Researcher: A tyrosine on one strand, with methionines and acidic loops sharing the site, marks this surface of a DUF2173 family protein from a hydrothermal vent metagenome. The target sequence is: MSVYSAIARLPGVLAAGEYSYRGDRYSYDGDMTDEMAKMASIMCRSTSLTVHMQVNMMKSLGTDCGCSPSRGWVVNGADYTVCVIGNNFCFLNNGESSLNQVMSMLLEHVDDKNDEKI

The starting nanobody, numbered sequentially rather than by an antibody scheme, is: QVQLQESGGGLVEAGGSLRLSCLGSGLFFSISRMGWFRQAPGKEREFVASIRWSDGSTNYADSVKGRFTISRDNAKNTVYLQMSSLKPEDTAVYYCAGTSLFPPRVWGQGTQVTVSS

Here is the predicted structure of the unmutated complex.
């Protein structure tokens, strides 16, 4: 089972998915139509690219802020939270879901994936 | 547009029961989950219960597990919260909420539940 499917099963998680780094594919589970998933994948990937650019620009100024390389980003709204770690995204219902649990699962997944690369 | 209207609130003695209703209207096909939140005076709004529209699966806050039951009637576009064994600490304004990803979350206006000791 994919990590995004496991996350989509957690209490208060509306949906979760994965976008390809090239931007040509996406997969998802949860309360989304295919059209919503396509839009979410495009928007999340675009935001991740912007975050990576901003972190790299800070590094090029000769300061090590500890932010590079970025691992992801979170937007905490009034009712919803969007969380992206690596190329995995999810949408959480505030008050019902645990952001800490979701982030821990996604960070562990990314670290295991990197450890398996040879 | 989805619009939500709560009903069924009122005054009840401790140990008593109430049934809240939330009637939805509008383009309901976009709502994936319905739920209840509550807010006591001077406190933050807290999650109470939710039901997934597609399969009826439910989720409850620990404070209400075993006492409250959320259910739905798809034909009437209505969600119910059956509250039993009510305690004074359950006193709050109860809000119905409809959730989907791209339209904003929809809130009802709230209904007061008061539990007297």
């Amino acid at each position: 089972m994919s990590v995004y499917s496991a996350i989509a099963r957690l209490p208060g998680v509306l949906a979760a998915g994965e976008y390809s780094y090239r931007g040509d594919r996406y997969s998802y589970d949860g309360d989304m139509t295919d059209e919503m998933a396509k839009m979410a994948s495009i928007m999340c990937r675009s935001t991740s690219l912007t975050v990576h650019m901003q972190v790299n620009m800070m590094k090029s100024l000769g300061t090590d802020c500890g932010c590079s390389p970025s691992r992801g980003w979170v937007v905490n709204g009034a009712d919803y939270t969007v969380c992206v770690i690596g190329n995995n995204f999810c949408f959480l219902n505030n008050g019902e879901s645990s952001l800490n649990q979701v982030m821990s699962m996604l960070l562990e997944h990314v670290d295991d994936k990197n450890d398996e690369k040879i | 547009q989805v619009q939500l209207q709560e009903s069924g609130g009122g005054l009840v003695e401790a140990g008593g029961s109430l049934r809240l209703s939330c009637l939805g209207s509008g383009l309901f096909f976009s709502i994936s989950r319905m739920g209840w939140f509550r807010q006591a005076p001077g406190k933050e709004r807290e999650f109470v219960a939710s039901i997934r529209w597609s399969d009826g699966s439910t989720n409850y806050a620990d404070s209400v597990k075993g006492r409250f039951t959320i259910s739905r009637d798809n034909a009437k576009n209505t969600v119910y919260l059956q509250m039993s064994s009510l305690k004074p600490e359950d006193t709050a304004v109860y809000y119905c909420a409809g959730t989907s990803l791209f339209p904003p979350r929809v809130w009802g206006q709230g209904t007061q539940v008061t539990v007297s000791s």

Modeller: Every structure and binding effect we discuss is calculated, with none measured. Each variant is compared with the parent sequence, the best design up to that point.

Researcher: What happens with S50P and P103T in the nanobody?

Modeller: S50 in CDR2 hydrogen-bonds to target E96, while P103 in CDR3 grazes target Y80. Predicted binding is weaker, and no reliable pose emerges. Proline cannot donate that hydrogen bond, though either substitution could be responsible.

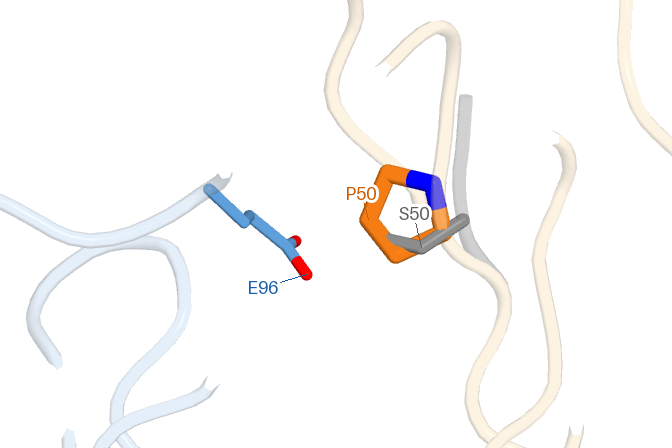
S50P overlaid on the parent pose near E96, with the old side chain gray, the new one orange and target residues blue. Here and below, any dashes link polar atoms that lie close in one sampled model; the description keeps to bonds found in a majority of the models.

Researcher: And S50T alone?

Modeller: This changes the same partner of target E96, and predicted affinity decreases. The placement is uncertain. Threonine keeps a hydroxyl, so its extra methyl may crowd the position or misdirect the bond.

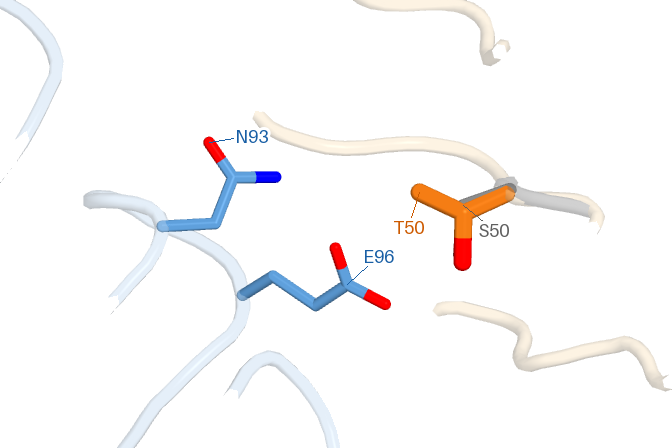
S50T overlaid on the parent pose, with target N93 and E96.

Researcher: What about R52E with F102L?

Modeller: R52 in CDR2 forms a salt bridge with target D31, and F102 in CDR3 rests against target M36. The pair is predicted to be harmful, leaving no dependable pose. Glutamate could repel D31, and leucine offers less nonpolar surface, but their effects are not separated.

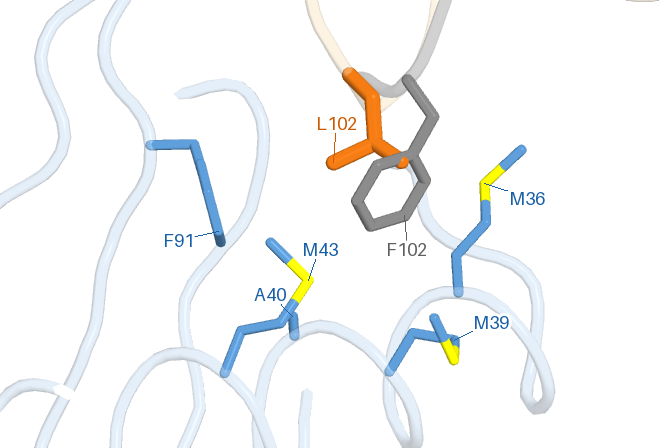
F102L overlaid on the parent pose, with target M36, M39, A40, M43 and F91.

Researcher: Suppose F102L comes with R33K.

Modeller: Besides F102's contact with target M36, this affects R33 in CDR1, which bonds to the target's V13 backbone, lies against L14 and pairs with D31. Predicted affinity falls, with no settled pose. Lysine keeps the charge but has fewer ways to donate hydrogen bonds; F102L could also contribute.

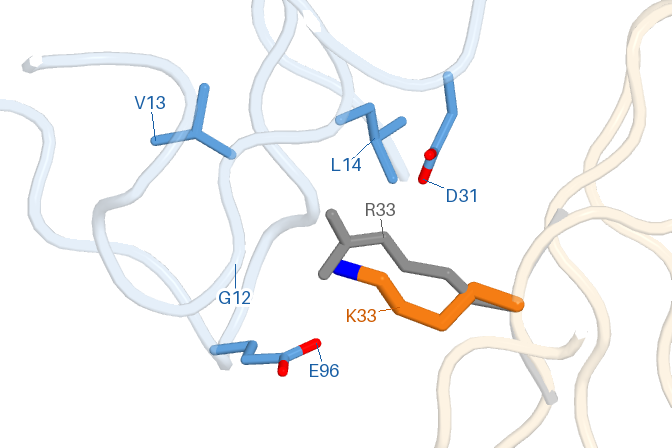
R33K overlaid on the parent pose, with target V13, L14, D31 and E96.

Researcher: How does R33L fare by itself?

Modeller: It replaces the arginine touching target V13, L14 and D31, and is predicted to be damaging. The complex is poorly defined. Leucine might suit L14, but probably cannot make up for the polar bonds.

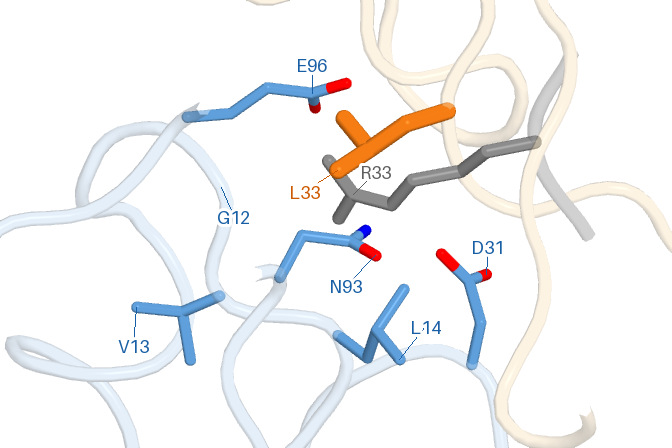
R33L with target V13, L14, D31 and E96.

Researcher: What do S50Y and S100G do?

Modeller: S50 bonds to target E96, and S100 in CDR3 uses its backbone to bond to target Y80. Predicted binding is weaker, without a trustworthy pose. Tyrosine may be too bulky where even threonine is unfavorable, and glycine may loosen the loop.

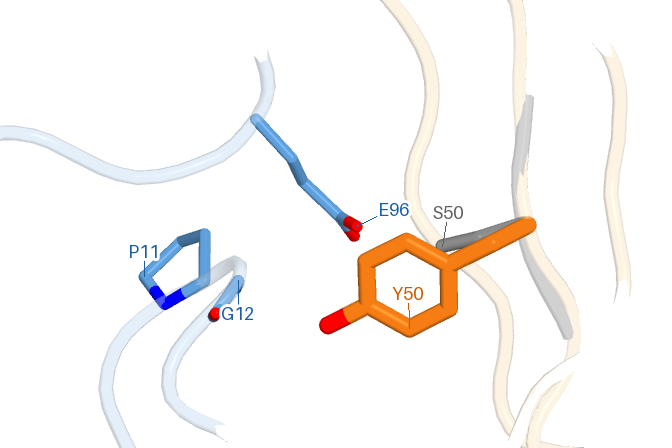
S50Y overlaid on the parent pose, with target P11, G12 and E96.

Researcher: And S100N with R105Y?

Modeller: Both original CDR3 residues bond to target Y80 through their backbones. R105 also lies against the target's D79 and Y80 and bonds to N93 and the D79 backbone. Predicted affinity decreases, and the pose is unresolved. Losing a positive charge beside D79 is one possible cause.

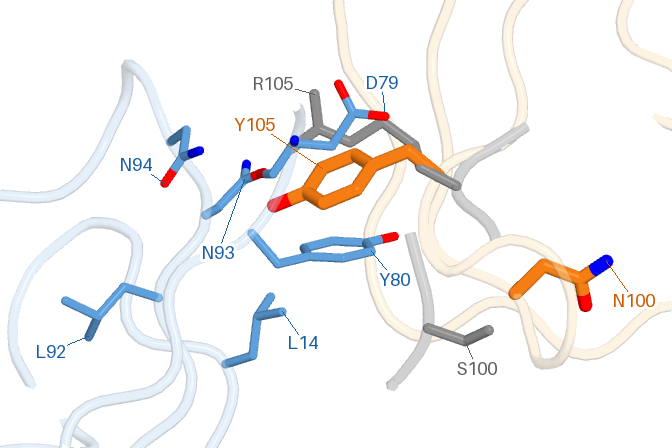
R105Y and S100N overlaid on the parent pose, with target D79, Y80, N93 and N94.

Researcher: What about T99S?

Modeller: T99 in CDR3 sits against target L14 and Y80. Predicted affinity rises, so this becomes the parent sequence. S99 hydrogen-bonds to target N93, perhaps because shedding the methyl lets the hydroxyl turn toward it. Nanobody N59 gains contact with target P11, F102 reaches target M39, and R105's backbone bonds to target D79, although nanobody S32 loses its bond to target D31.

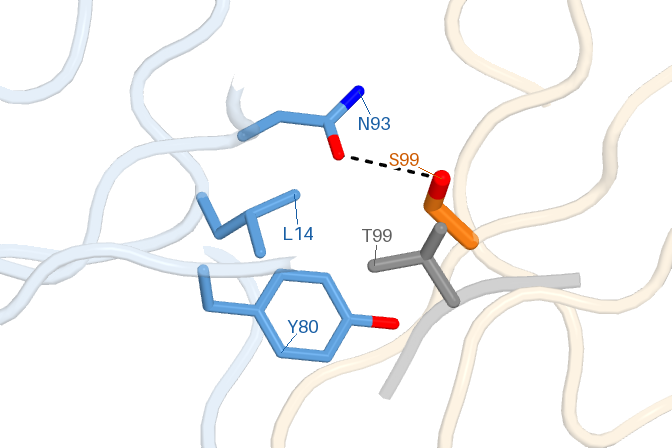
T99S with target L14, Y80 and N93.

Researcher: How does L101I fare on that parent?

Modeller: L101 in CDR3 nestles among target M32, M36 and F91. Predicted binding is much weaker, with no reliable pose. Isoleucine is just as hydrophobic but branches nearer the backbone, which may fit poorly in the loop as it stands.

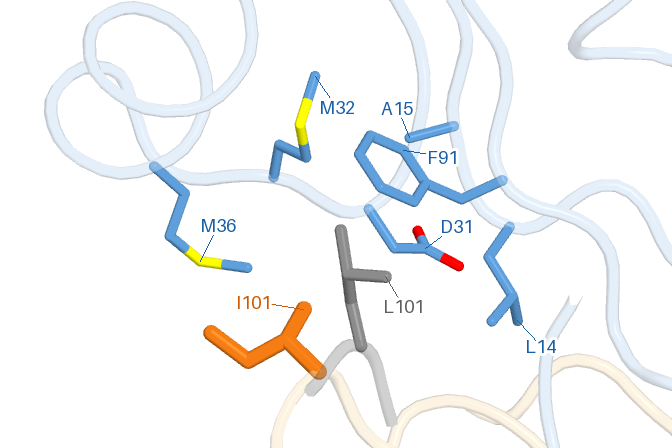
L101I overlaid on the parent pose, with target L14, M32, M36 and F91.

Researcher: And S54R?

Modeller: S54 in CDR2 has no persistent contact with the target. Predicted affinity falls sharply, and the placement becomes uncertain. The contacts do not explain this.

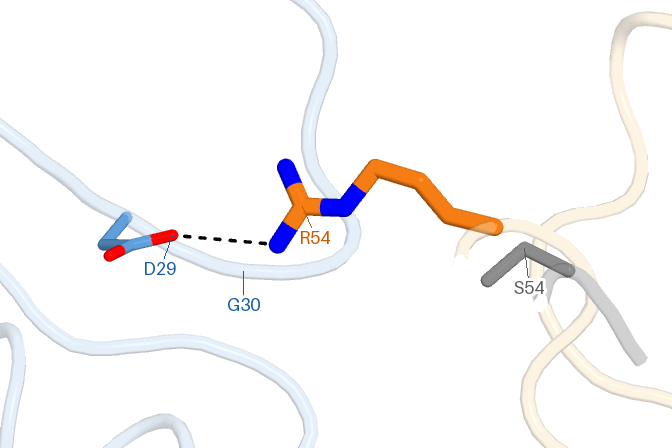
S54R with target D29 and G30.

Researcher: What happens with S50N and R105F?

Modeller: S50 bonds to target E96. In this parent, R105 forms a salt bridge and a backbone bond with target D79, touches Y80 and bonds to the N94 backbone. The combination is predicted to be very harmful, and no convincing pose remains. Phenylalanine has no polar side-chain groups, and asparagine may be too large at 50; either could account for it.

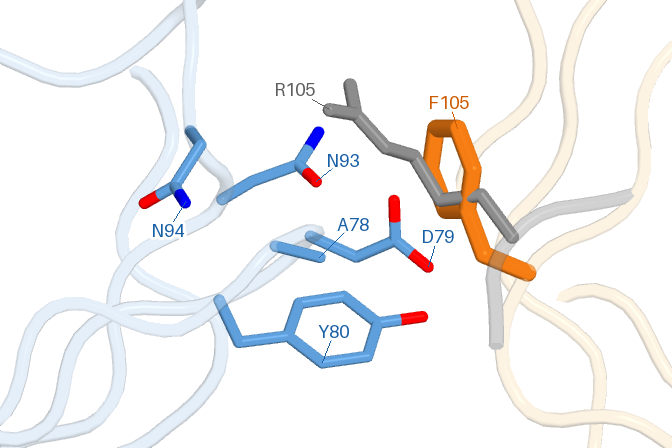
R105F overlaid on the parent pose, with target D79, Y80, N93 and N94.

Researcher: What if L101I comes with P103L?

Modeller: L101 contacts target M32, M36 and F91, and P103's backbone bonds to target Y80. Together they are predicted to be advantageous, and both enter the parent sequence. I101 keeps those contacts and adds target L14, while L103 preserves the backbone bond. Nanobody F37 gains target G95 and S99 meets target Y80, though F102 loses target M39. Since L101I alone is strongly unfavorable, removing the proline may let the loop accommodate isoleucine. P103L alone is untested.

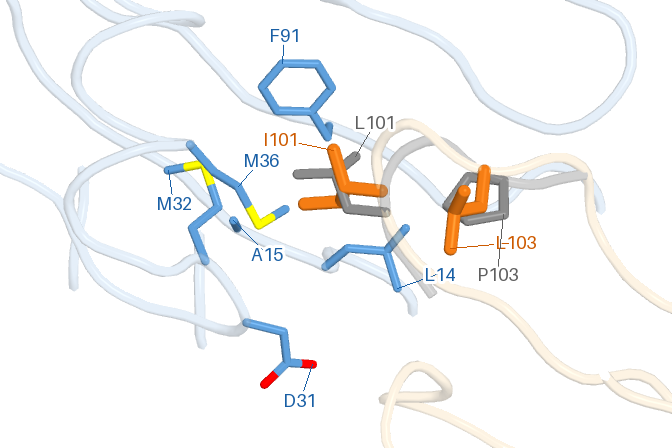
L101I and P103L, with target L14, A15, M32, M36 and F91.

Researcher: How about F102L with P104D?

Modeller: F102 lies against target M36 and F91, while its CDR3 neighbor P104 only brushes target D79 and Y80. Predicted affinity decreases steeply, with no settled pose. Aspartate could repel D79, and losing the aromatic ring could leave the hydrophobic patch poorly covered.

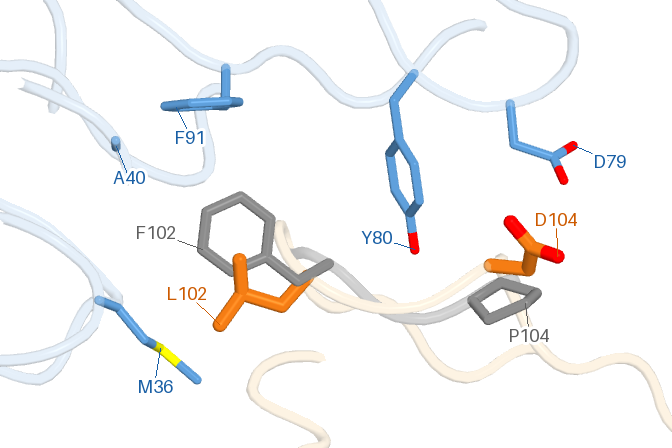
F102L and P104D, with target M36, D79, Y80 and F91.

Researcher: And S32T in the nanobody?

Modeller: S32 in CDR1 rests against target D31. The substitution is predicted to be harmless, with essentially no change, so the parent stays. Threonine makes the same contact, suggesting room for a methyl, although R105 loses a bond to target N93.

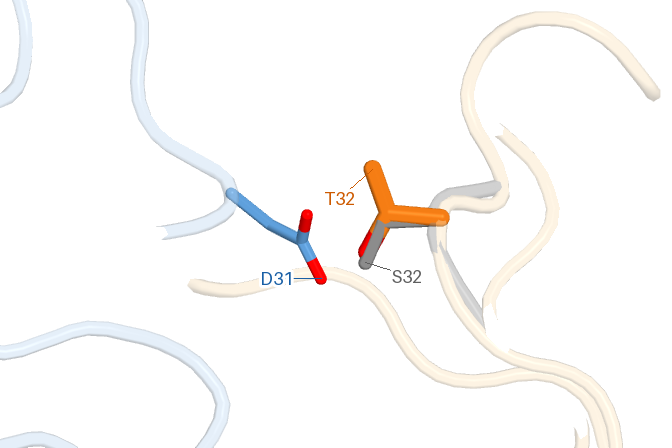
S32T with target D31.

Researcher: What do S50T and R52D do together?

Modeller: S50 bonds to target E96, and R52 touches and forms a salt bridge with target D31. Predicted binding is far weaker, and the pose is undetermined. S50T is already unfavorable alone in the starting design, and an aspartate facing D31 plausibly adds repulsion.

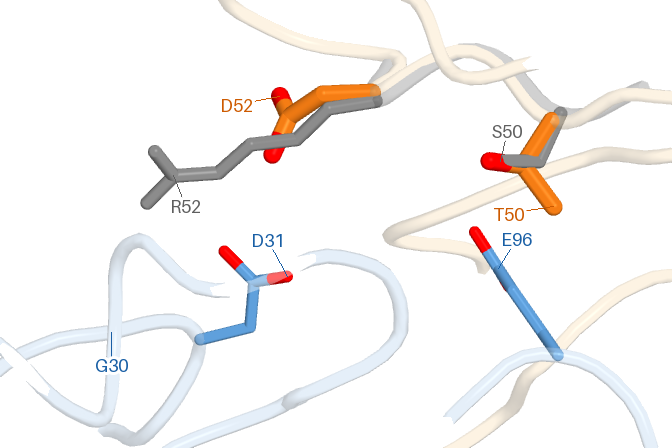
R52D and S50T overlaid on the parent pose, with target G30, D31 and E96.

Researcher: And R52F with S100L?

Modeller: R52 pairs with target D31, and S100's backbone bonds to target Y80. These are predicted to be tolerated, scoring about level with the parent, which is retained. F52 lies against target R9 and D31, and L100 keeps the backbone bond while reaching target M36. Nanobody W53 gains contact and a backbone bond with D31, and R33 bonds to the target's L14 backbone. However, nanobody S32 loses D31, and N59 loses target P11 and E96. The new contacts may offset these losses and the missing salt bridge.

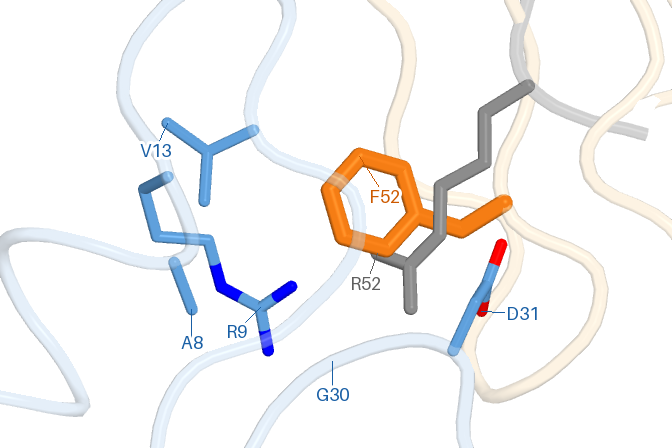
R52F with target A8, R9, V13 and D31.

Researcher: What about S100M with R105Y?

Modeller: S100's backbone bonds to target Y80, and R105 bonds to target D79, N93 and N94. Predicted affinity falls a long way. Yet M100 and Y105 keep those bonds, and the tyrosine adds contact with target Y80 and N93. Nanobody S32 gains a bond to target D31, but R33 loses its salt bridge there and F37 leaves target G95. The contacts explain little; the lost charge near D79 may matter.

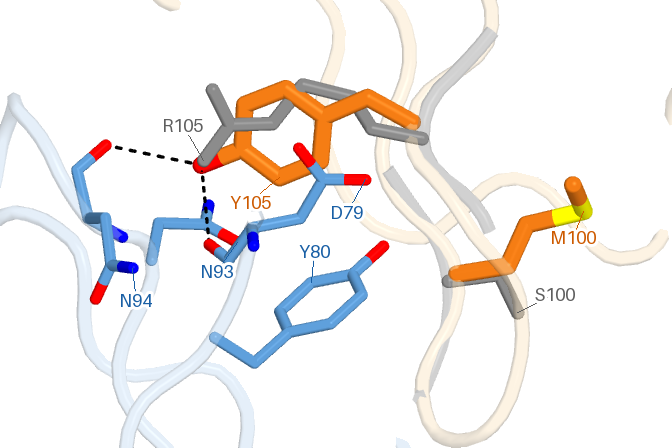
R105Y and S100M, with target D79, Y80, N93 and N94.

Researcher: How do S32N and S99D fare?

Modeller: Nanobody S32 touches target D31, while S99 touches target Y80 and bonds to N93. The pair is predicted to be severely damaging, with no credible pose. Burying a carboxylate near Y80 could be costly, though S32N may share responsibility.

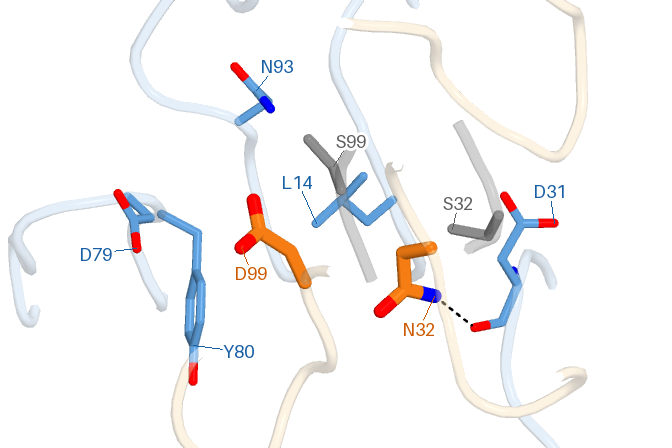
S99D and S32N, with target L14, D31, Y80 and N93.

Researcher: And S32T with S100A?

Modeller: Nanobody S32 contacts target D31, and S100's backbone bonds to target Y80. Predicted affinity increases, and both are carried forward. T32 only skims D31, while A100 keeps the backbone bond. Nanobody F28 now meets target T33, and I31 meets target D31 and M32, although R33 loses its links to the target's V13 backbone and D31. Since S32T alone changes little, alanine probably contributes, by itself or through the pairing.

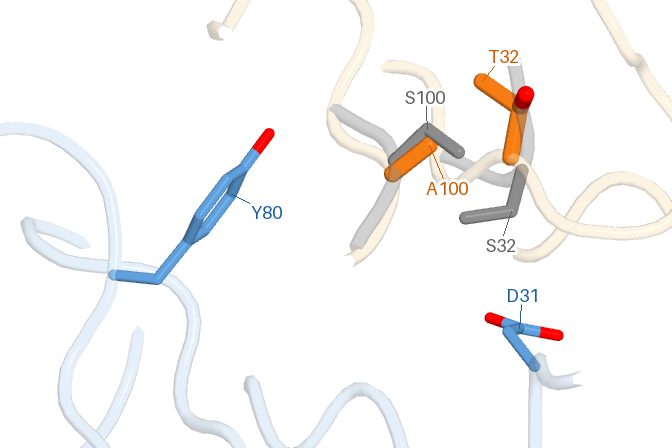
S100A and S32T, with target D31 and Y80.

Researcher: Which design is best overall?

Modeller: That one, carrying S32T, T99S, S100A, L101I and P103L. Its predicted binding is much stronger than the starting design's, and its modelled interface is confident. Its sequence is: QVQLQESGGGLVEAGGSLRLSCLGSGLFFSITRMGWFRQAPGKEREFVASIRWSDGSTNYADSVKGRFTISRDNAKNTVYLQMSSLKPEDTAVYYCAGSAIFLPRVWGQGTQVTVSS

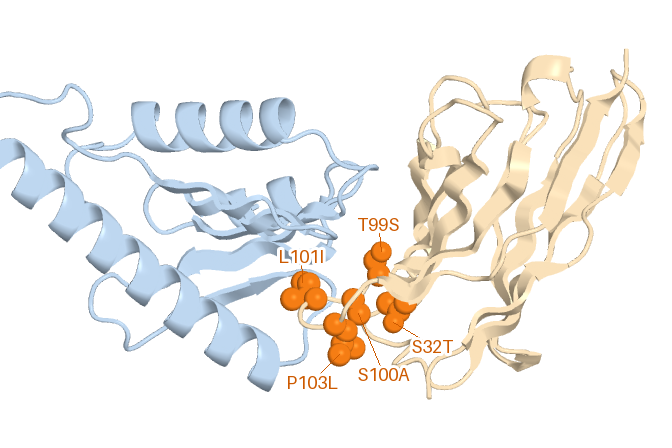
The final complex, with the target pale blue, the nanobody pale orange and side chains differing from the start as orange spheres.

Researcher: So what does this target want from a binder?

Modeller: The predictions favor a hydrophobic CDR3 tip surrounded by polar anchors. Nanobody I101 covers target L14, A15, M32, M36 and F91, and F102 covers target M36, M39, A40, M43 and F91. Isoleucine at 101 is favored only alongside leucine at 103. The backbones of A100 and L103 bond to target Y80, while a small serine at 99 reaches target N93.

Around that core, they favor serine at nanobody position 50 and arginine at 33, both engaging target E96 in the final model, and arginine at 105 beside target D79. Nanobody R52 pairs with target D31, although phenylalanine is tolerated there alongside S100L.

They disfavor enlarging position 50, or placing leucine at 33 or arginine at 54. Acidic residues at 52, 99 or 104, leucine at 102 and aromatics at 105 also look best avoided, though that evidence comes only from paired substitutions.